The target was a DUF4440 domain-containing protein from Bacillales. Its binding site lay mostly on beta strands, with loops and part of a helix completing the surface.

Target sequence, possibly one domain of the full protein: MAMNRRLVTDADFQEAMDRQSKVRVFQDDHIVDSGVVITRFTDSFIVTQAGVSDVTYHSRSSCEFFEMKKR

Starting binder, a nanobody (VHH): QVQLVESGGGLVQPGGSLRLSCAASGFDYEKFEVPLEGWFRQAPGQGLEAVAAINTFGGIPYYADSVKGRFTISRDNSKNTLYLQMNSLRAEDTAVYYCAALAVYRDDPSRRYYYWGQGTLVTVSS

The predicted pose of the binder on its target:
Amino acid sequence: MAMNRRLVTDADFQEAMDRQSKVRVFQDDHIVDSGVVITRFTDSFIVTQAGVSDVTYHSRSSCEFFEMKKR
Amino acid sequence: QVQLVESGGGLVQPGGSLRLSCAASGFDYEKFEVPLEGWFRQAPGQGLEAVAAINTFGGIPYYADSVKGRFTISRDNSKNTLYLQMNSLRAEDTAVYYCAALAVYRDDPSRRYYYWGQGTLVTVSS
């Protein structure tokens, strides 16, 4: 069993933001983003940033979010 | 309507320091959110490179590996002004530096636009 925590609730997302956790994002069983940091969430969107300028708005209802293990 | 005005470019010797400023105005924050403000640069004959940005939701800075530890991005919210402090400058930092802001419609985040300043030249030369 993978040790990665699934992020579902507002508390899950807030904790991931506070810790600046790296996150993997799935949509339709495909990875659509990986190694990104959550910077904002609303009822509808989870916003991630990769690198300097790569900001993406992910649909909260159609995507799944997992906290990645640190190495 | 939206204006980004850079200042602070110039000629400086290797190892020197320079501070860039970008004054922003004209955003309709009821219609847009602006998740990212930052600096991009273009050296002669090169493509555009993202240098540093602030994520505006938490004020968290992000840096290109080539400038990390030497450049510091910051924002004065009372003046709506973005700064780039450039230390330990090298010849390869020579470029036109552009201030930019990413604007996203609140009701449709797939609609997104970068607004750009006119650019300010930084030359690092002996």

On the target's strands, nonpolar and aromatic residues such as Phe45, Val55 and Tyr57 mixed with polar Thr39 and Gln49 and positively charged Arg40. Numbering is sequential along each chain and follows no antibody scheme. All structures and changes in binding were computed, and none was checked by experiment. Each step made one swap in the current lead, the best design up to that point.

The first swap was Asn55Val in CDR2, where the asparagine hydrogen-bonded to target Thr39 and Gln49 and rested against Thr39. The variant was predicted to bind worse and was set aside. It could not be placed reliably on the target, but valine has no polar side-chain atoms, so the loss of those hydrogen bonds was a likely cause.

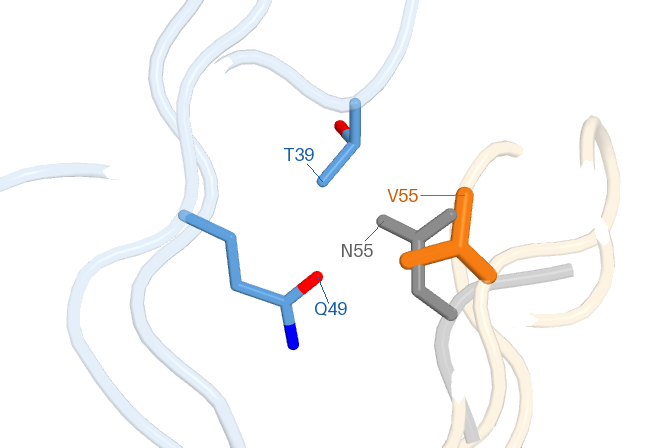
Asn55Val beside target Thr39 and Gln49, with the old side chain in gray, the new one in orange and target residues in blue. These views use one predicted model apiece and draw its polar contacts as dashes; the text counts only contacts that most of the models share.

Next came Tyr114Trp in CDR3, replacing a tyrosine that hydrogen-bonded to the backbone of target Ser53. Predicted affinity rose, and this variant became the current lead. The tryptophan only grazed Ser53, so its contacts did not explain the gain. Its larger ring system may have helped support the binder's own loop.

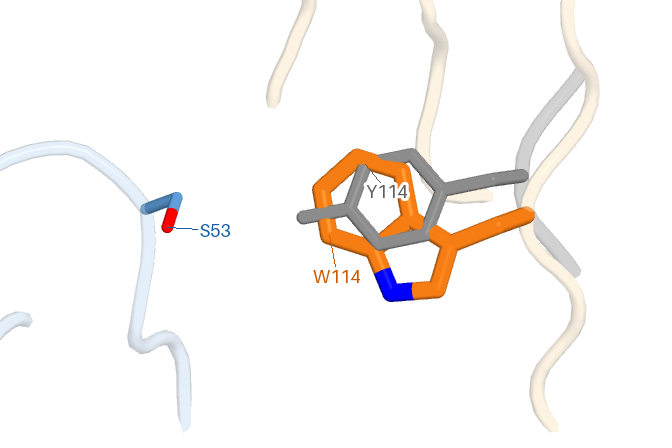
Tyr114Trp with target Ser53.

Trp114Asn then exchanged that tryptophan, with its faint touch on target Ser53, for a small polar residue. The result was a far poorer predicted binder, and Trp114 stayed. No dependable model of the complex emerged, though the drop fitted the idea that aromatic bulk mattered here.

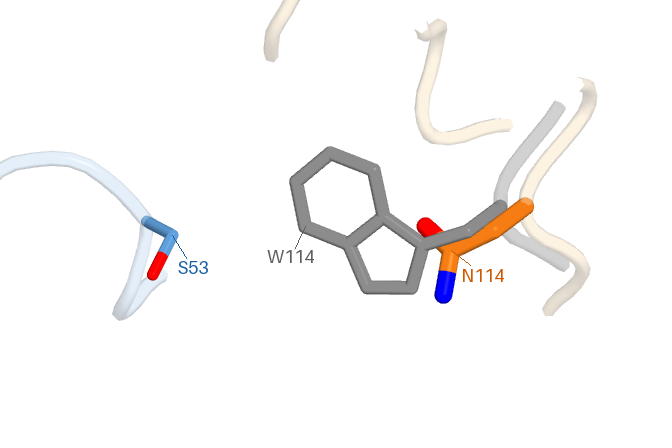
Trp114Asn with target Ser53.

Elsewhere in CDR3, Pro109Tyr replaced a proline lying against target Phe45 and Tyr57. Predicted affinity was about the same, so the proline was kept. Tyrosine met the same aromatic partners, and its extra size and hydroxyl apparently added little.

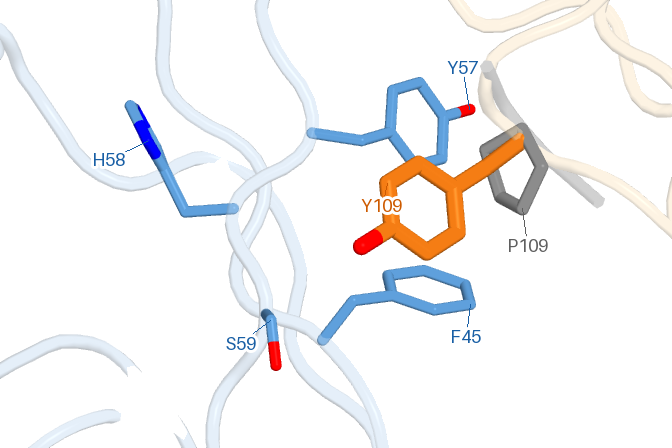
Pro109Tyr among target Phe45, Tyr57, His58 and Ser59.

Ile60His changed a CDR2 isoleucine that just brushed target Gln20. The variant was predicted to bind about as well as the current lead and was not adopted. Histidine sat more fully against Gln20, and binder Tyr62 gained contact with target Val52. Touching a flexible polar side chain may have offered too little to matter.

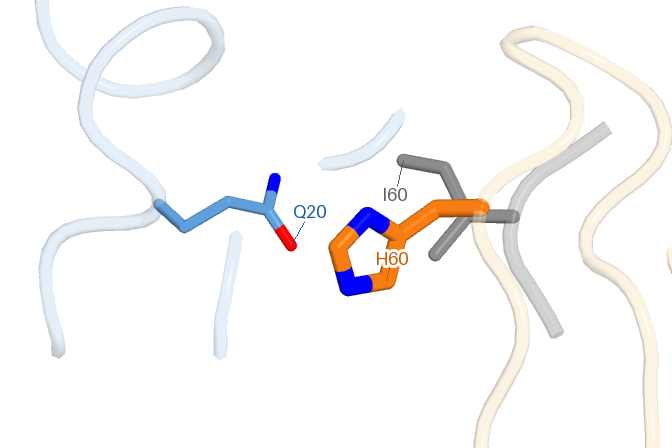
Ile60His next to target Gln20.

Pro109Ile put a branched aliphatic side chain in place of the proline on target Phe45 and Tyr57. Predicted affinity hardly moved, and the proline again remained. Isoleucine kept both contacts. Since proline, tyrosine and isoleucine fared alike, this patch seemed to accept nonpolar surface in several shapes.

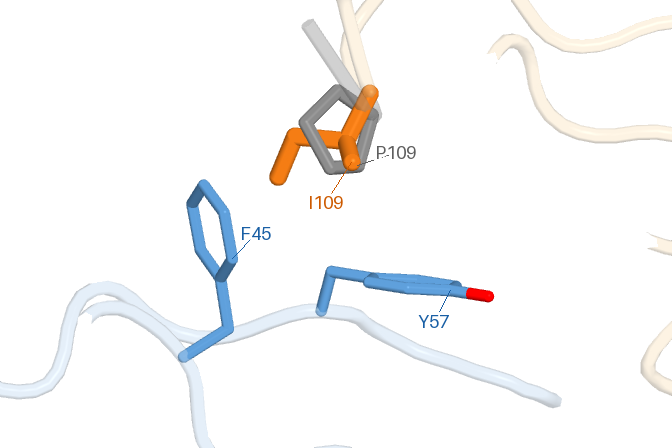
Pro109Ile with target Phe45 and Tyr57.

In CDR2, Phe57Gln removed a ring that lay on target Thr39 and Arg40. This gave a poorer predicted binder, which was dropped. Glutamine still touched Arg40 and formed a hydrogen bond to target Tyr57, while binder Tyr62 reached target Val52, but position 57 lost its contact with Thr39. A flat ring can cover a threonine methyl group and lie along an arginine, and the new hydrogen bond probably could not replace that packing.

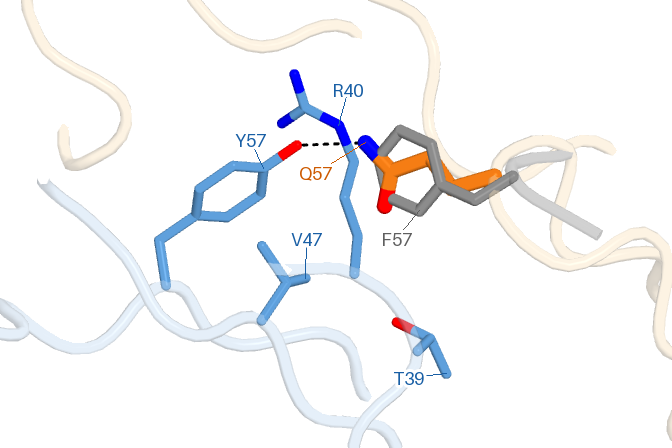
Phe57Gln among target Thr39, Arg40, Val47 and Tyr57.

Gly58Val added a side chain at the neighboring CDR2 position, where glycine had made no consistent contact with the target. The variant was predicted to bind better and became the current lead, now carrying Tyr114Trp + Gly58Val. Valine nestled against target Met17 and Thr39, and binder Tyr62 gained a hydrogen bond to target Gln20. The likely benefit was the burial of nonpolar surface that glycine could not reach.

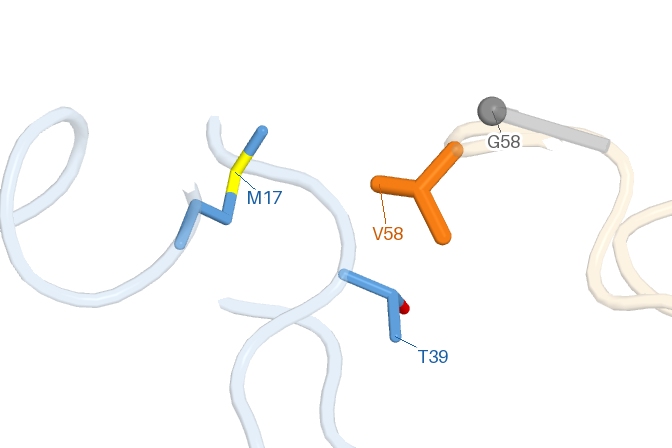
Gly58Val with target Met17 and Thr39.

With Val58 in place, Phe57Gln was tried again, removing a ring that still rested on target Thr39 and Arg40. Predicted affinity fell sharply, and Phe57 was retained. Glutamine touched Arg40 and hydrogen-bonded to target Thr39 and Tyr57, and binder Trp114 settled against target Ser53. However, binder Tyr62 lost its bond to target Gln20, and binder Leu102 lost contact with target Val55. Polar bonds again seemed a weak substitute for the ring, and the losses elsewhere may have deepened the fall.

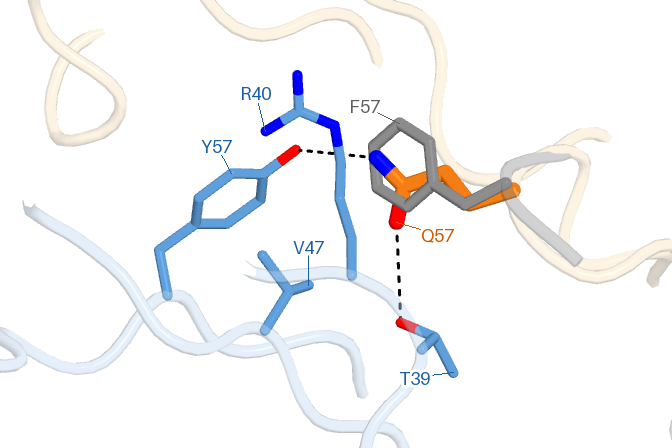
Phe57Gln with target Thr39, Arg40, Val47 and Tyr57.

The next step, Leu36Thr, shortened a CDR1 side chain that pressed against target Ser53 and Val55. The variant was predicted to bind worse, so the leucine stayed. Threonine kept the Val55 contact and hydrogen-bonded to target Gln49, but no longer reached Ser53. Binder Tyr62 traded its bond to target Gln20 for one to the Gln49 backbone, along with contacts to target Ala50 and Gly51. Leucine's larger nonpolar surface was probably worth more, since polar groups must give up water before they can pair.

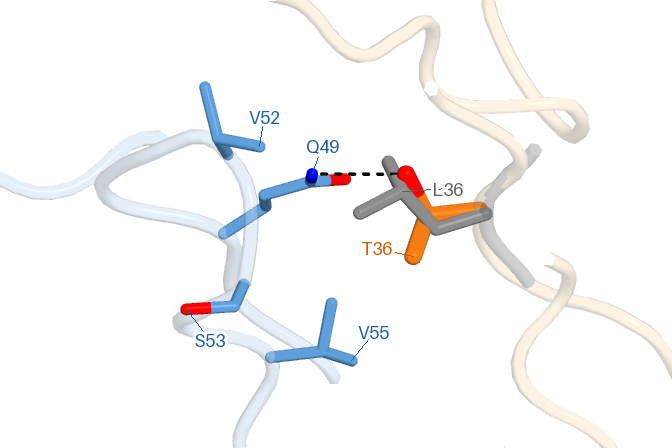
Leu36Thr among target Gln49, Val52, Ser53 and Val55.

Also in CDR1, Glu33Tyr replaced a glutamate that formed a salt bridge with target Arg40 and both touched and hydrogen-bonded to target Tyr57. It produced a much poorer predicted binder and was not carried forward. The variant's position on the target was too uncertain for contacts to be read. Plausibly, the neutral ring gave up the salt bridge and was also too bulky for the space.

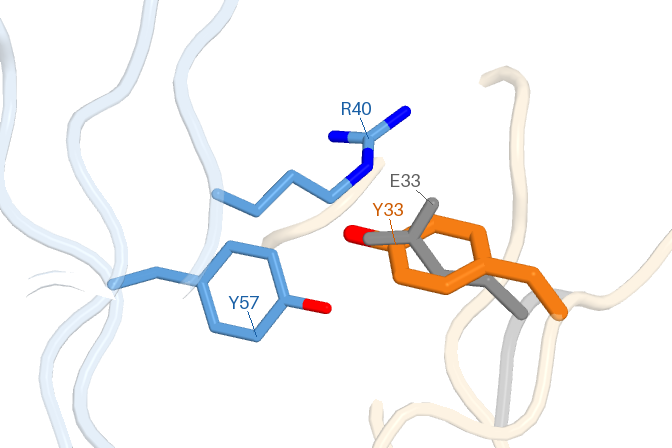
Glu33Tyr, laid onto the earlier design's pose, with target Arg40 and Tyr57.

Asn55Arg returned to the CDR2 asparagine that hydrogen-bonded to target Thr39 and Gln49. Predicted affinity fell steeply, leaving the current lead unchanged. No trustworthy binding arrangement was found, but a long, positive side chain may have crowded the site and been repelled by target Arg40. Together with the valine result, this suggested that both compact size and polarity counted here.

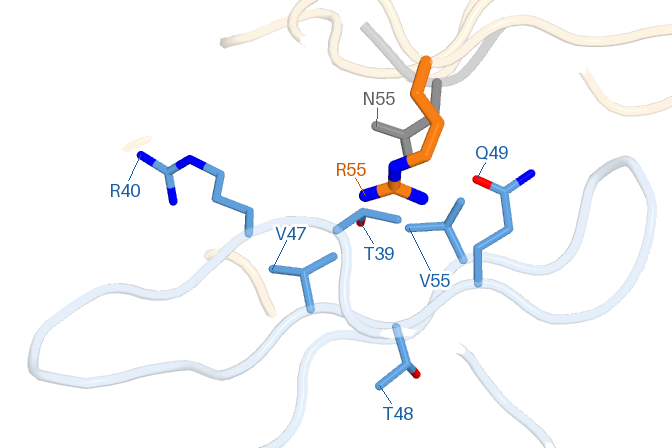
Asn55Arg, laid onto the earlier design's pose, with target residues including Thr39, Arg40 and Gln49.

Trp114His put a smaller, more polar ring where tryptophan lightly touched target Ser53. The variant was predicted to bind far worse and was discarded. Histidine made no lasting target contact. Binder Tyr62 picked up target Val52 but lost its bond to target Gln20, and binder Leu102 came away from target Val55. Tryptophan had thus outranked tyrosine, asparagine and histidine, perhaps because its broad hydrophobic ring held CDR3 in shape.

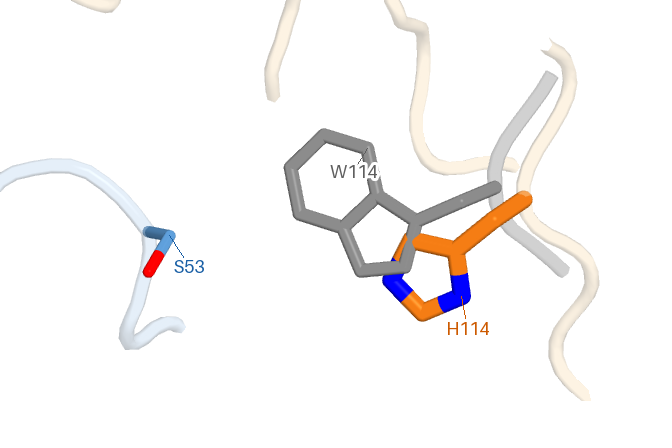
Trp114His with target Ser53.

Asp107Glu lengthened an acidic CDR3 residue that had no stable contact with the target. Predicted affinity was essentially unchanged, and the aspartate was kept. Glutamate found no steady partner either, as might be expected of a conservative swap outside the contact surface.

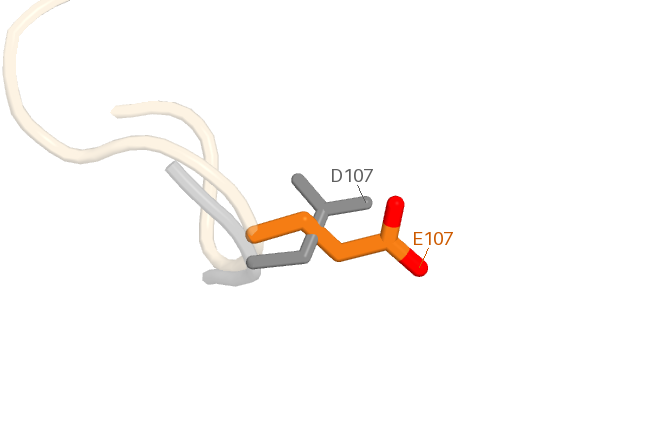
Asp107Glu, with no target residue near enough to be drawn.

Val58Ala trimmed the CDR2 side chain that sat against target Met17 and Thr39. Alanine made a poorer predicted binder, so valine remained. The smaller residue lost Met17 and only skimmed Thr39, and binder Tyr62 lost its bond to target Gln20. New contacts from binder Phe57 to target Val47 and Tyr57, and from Tyr62 to target Val52, apparently did not compensate. Like glycine, alanine seemed too small to fill this space.

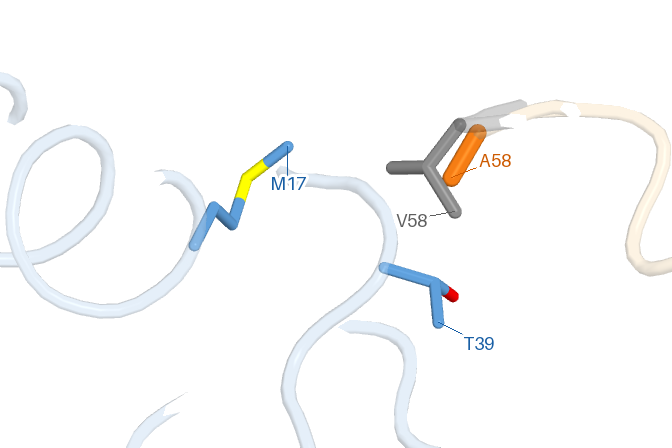
Val58Ala with target Met17 and Thr39.

Glu33Arg reversed the charge of the CDR1 residue that paired with target Arg40 and hydrogen-bonded to target Tyr57. Predicted affinity fell, and Glu33 stayed. The new arginine lost those interactions and put a positive charge near Arg40. Meanwhile, binder Phe57 gained contacts with target Val47 and Tyr57, and binder Arg106 no longer sat close to Arg40. Losing the salt bridge probably hurt both variants at position 33, and these adjustments may explain why arginine cost less than tyrosine.

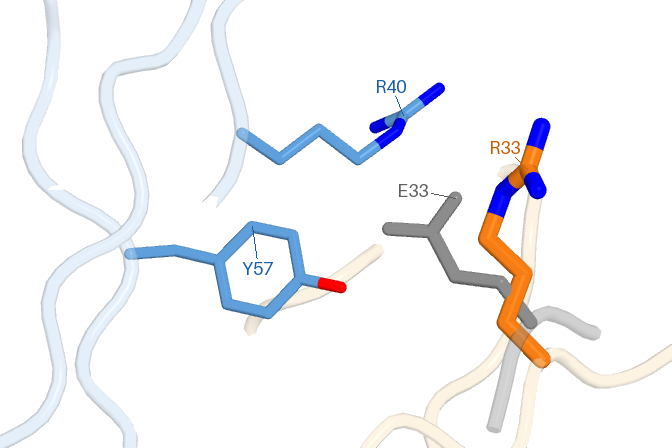
Glu33Arg with target Arg40 and Tyr57.

The best design overall was Tyr114Trp + Gly58Val. It was predicted to bind far better than the starting nanobody, with moderate confidence in its modelled interface.

Final sequence: QVQLVESGGGLVQPGGSLRLSCAASGFDYEKFEVPLEGWFRQAPGQGLEAVAAINTFVGIPYYADSVKGRFTISRDNSKNTLYLQMNSLRAEDTAVYYCAALAVYRDDPSRRYWYWGQGTLVTVSS

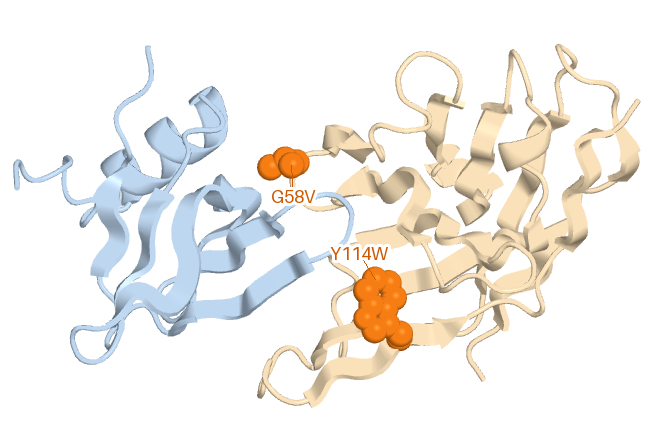
The whole final complex, with the target in pale blue, the binder in pale orange and the side chains from Tyr114Trp + Gly58Val as orange spheres.

For this target, the predictions favored a few well-placed polar groups surrounded by nonpolar packing. The polar anchors were an acidic residue at binder position 33, facing target Arg40 and Tyr57, and a compact amide at 55, bonding to target Thr39 and Gln49. For packing, they favored leucine at 36 against target Ser53 and Val55, an aromatic ring at 57 over target Thr39 and Arg40, and a valine-sized side chain at 58 reaching target Met17. Tryptophan was preferred at binder position 114 despite little direct contact, while positions 60, 107 and 109 tolerated the swaps tried. The predictions argued against removing the acid at 33, putting a nonpolar or long positive residue at 55, shrinking 58 or 114, and trading the packing at 36 or 57 for extra hydrogen bonds.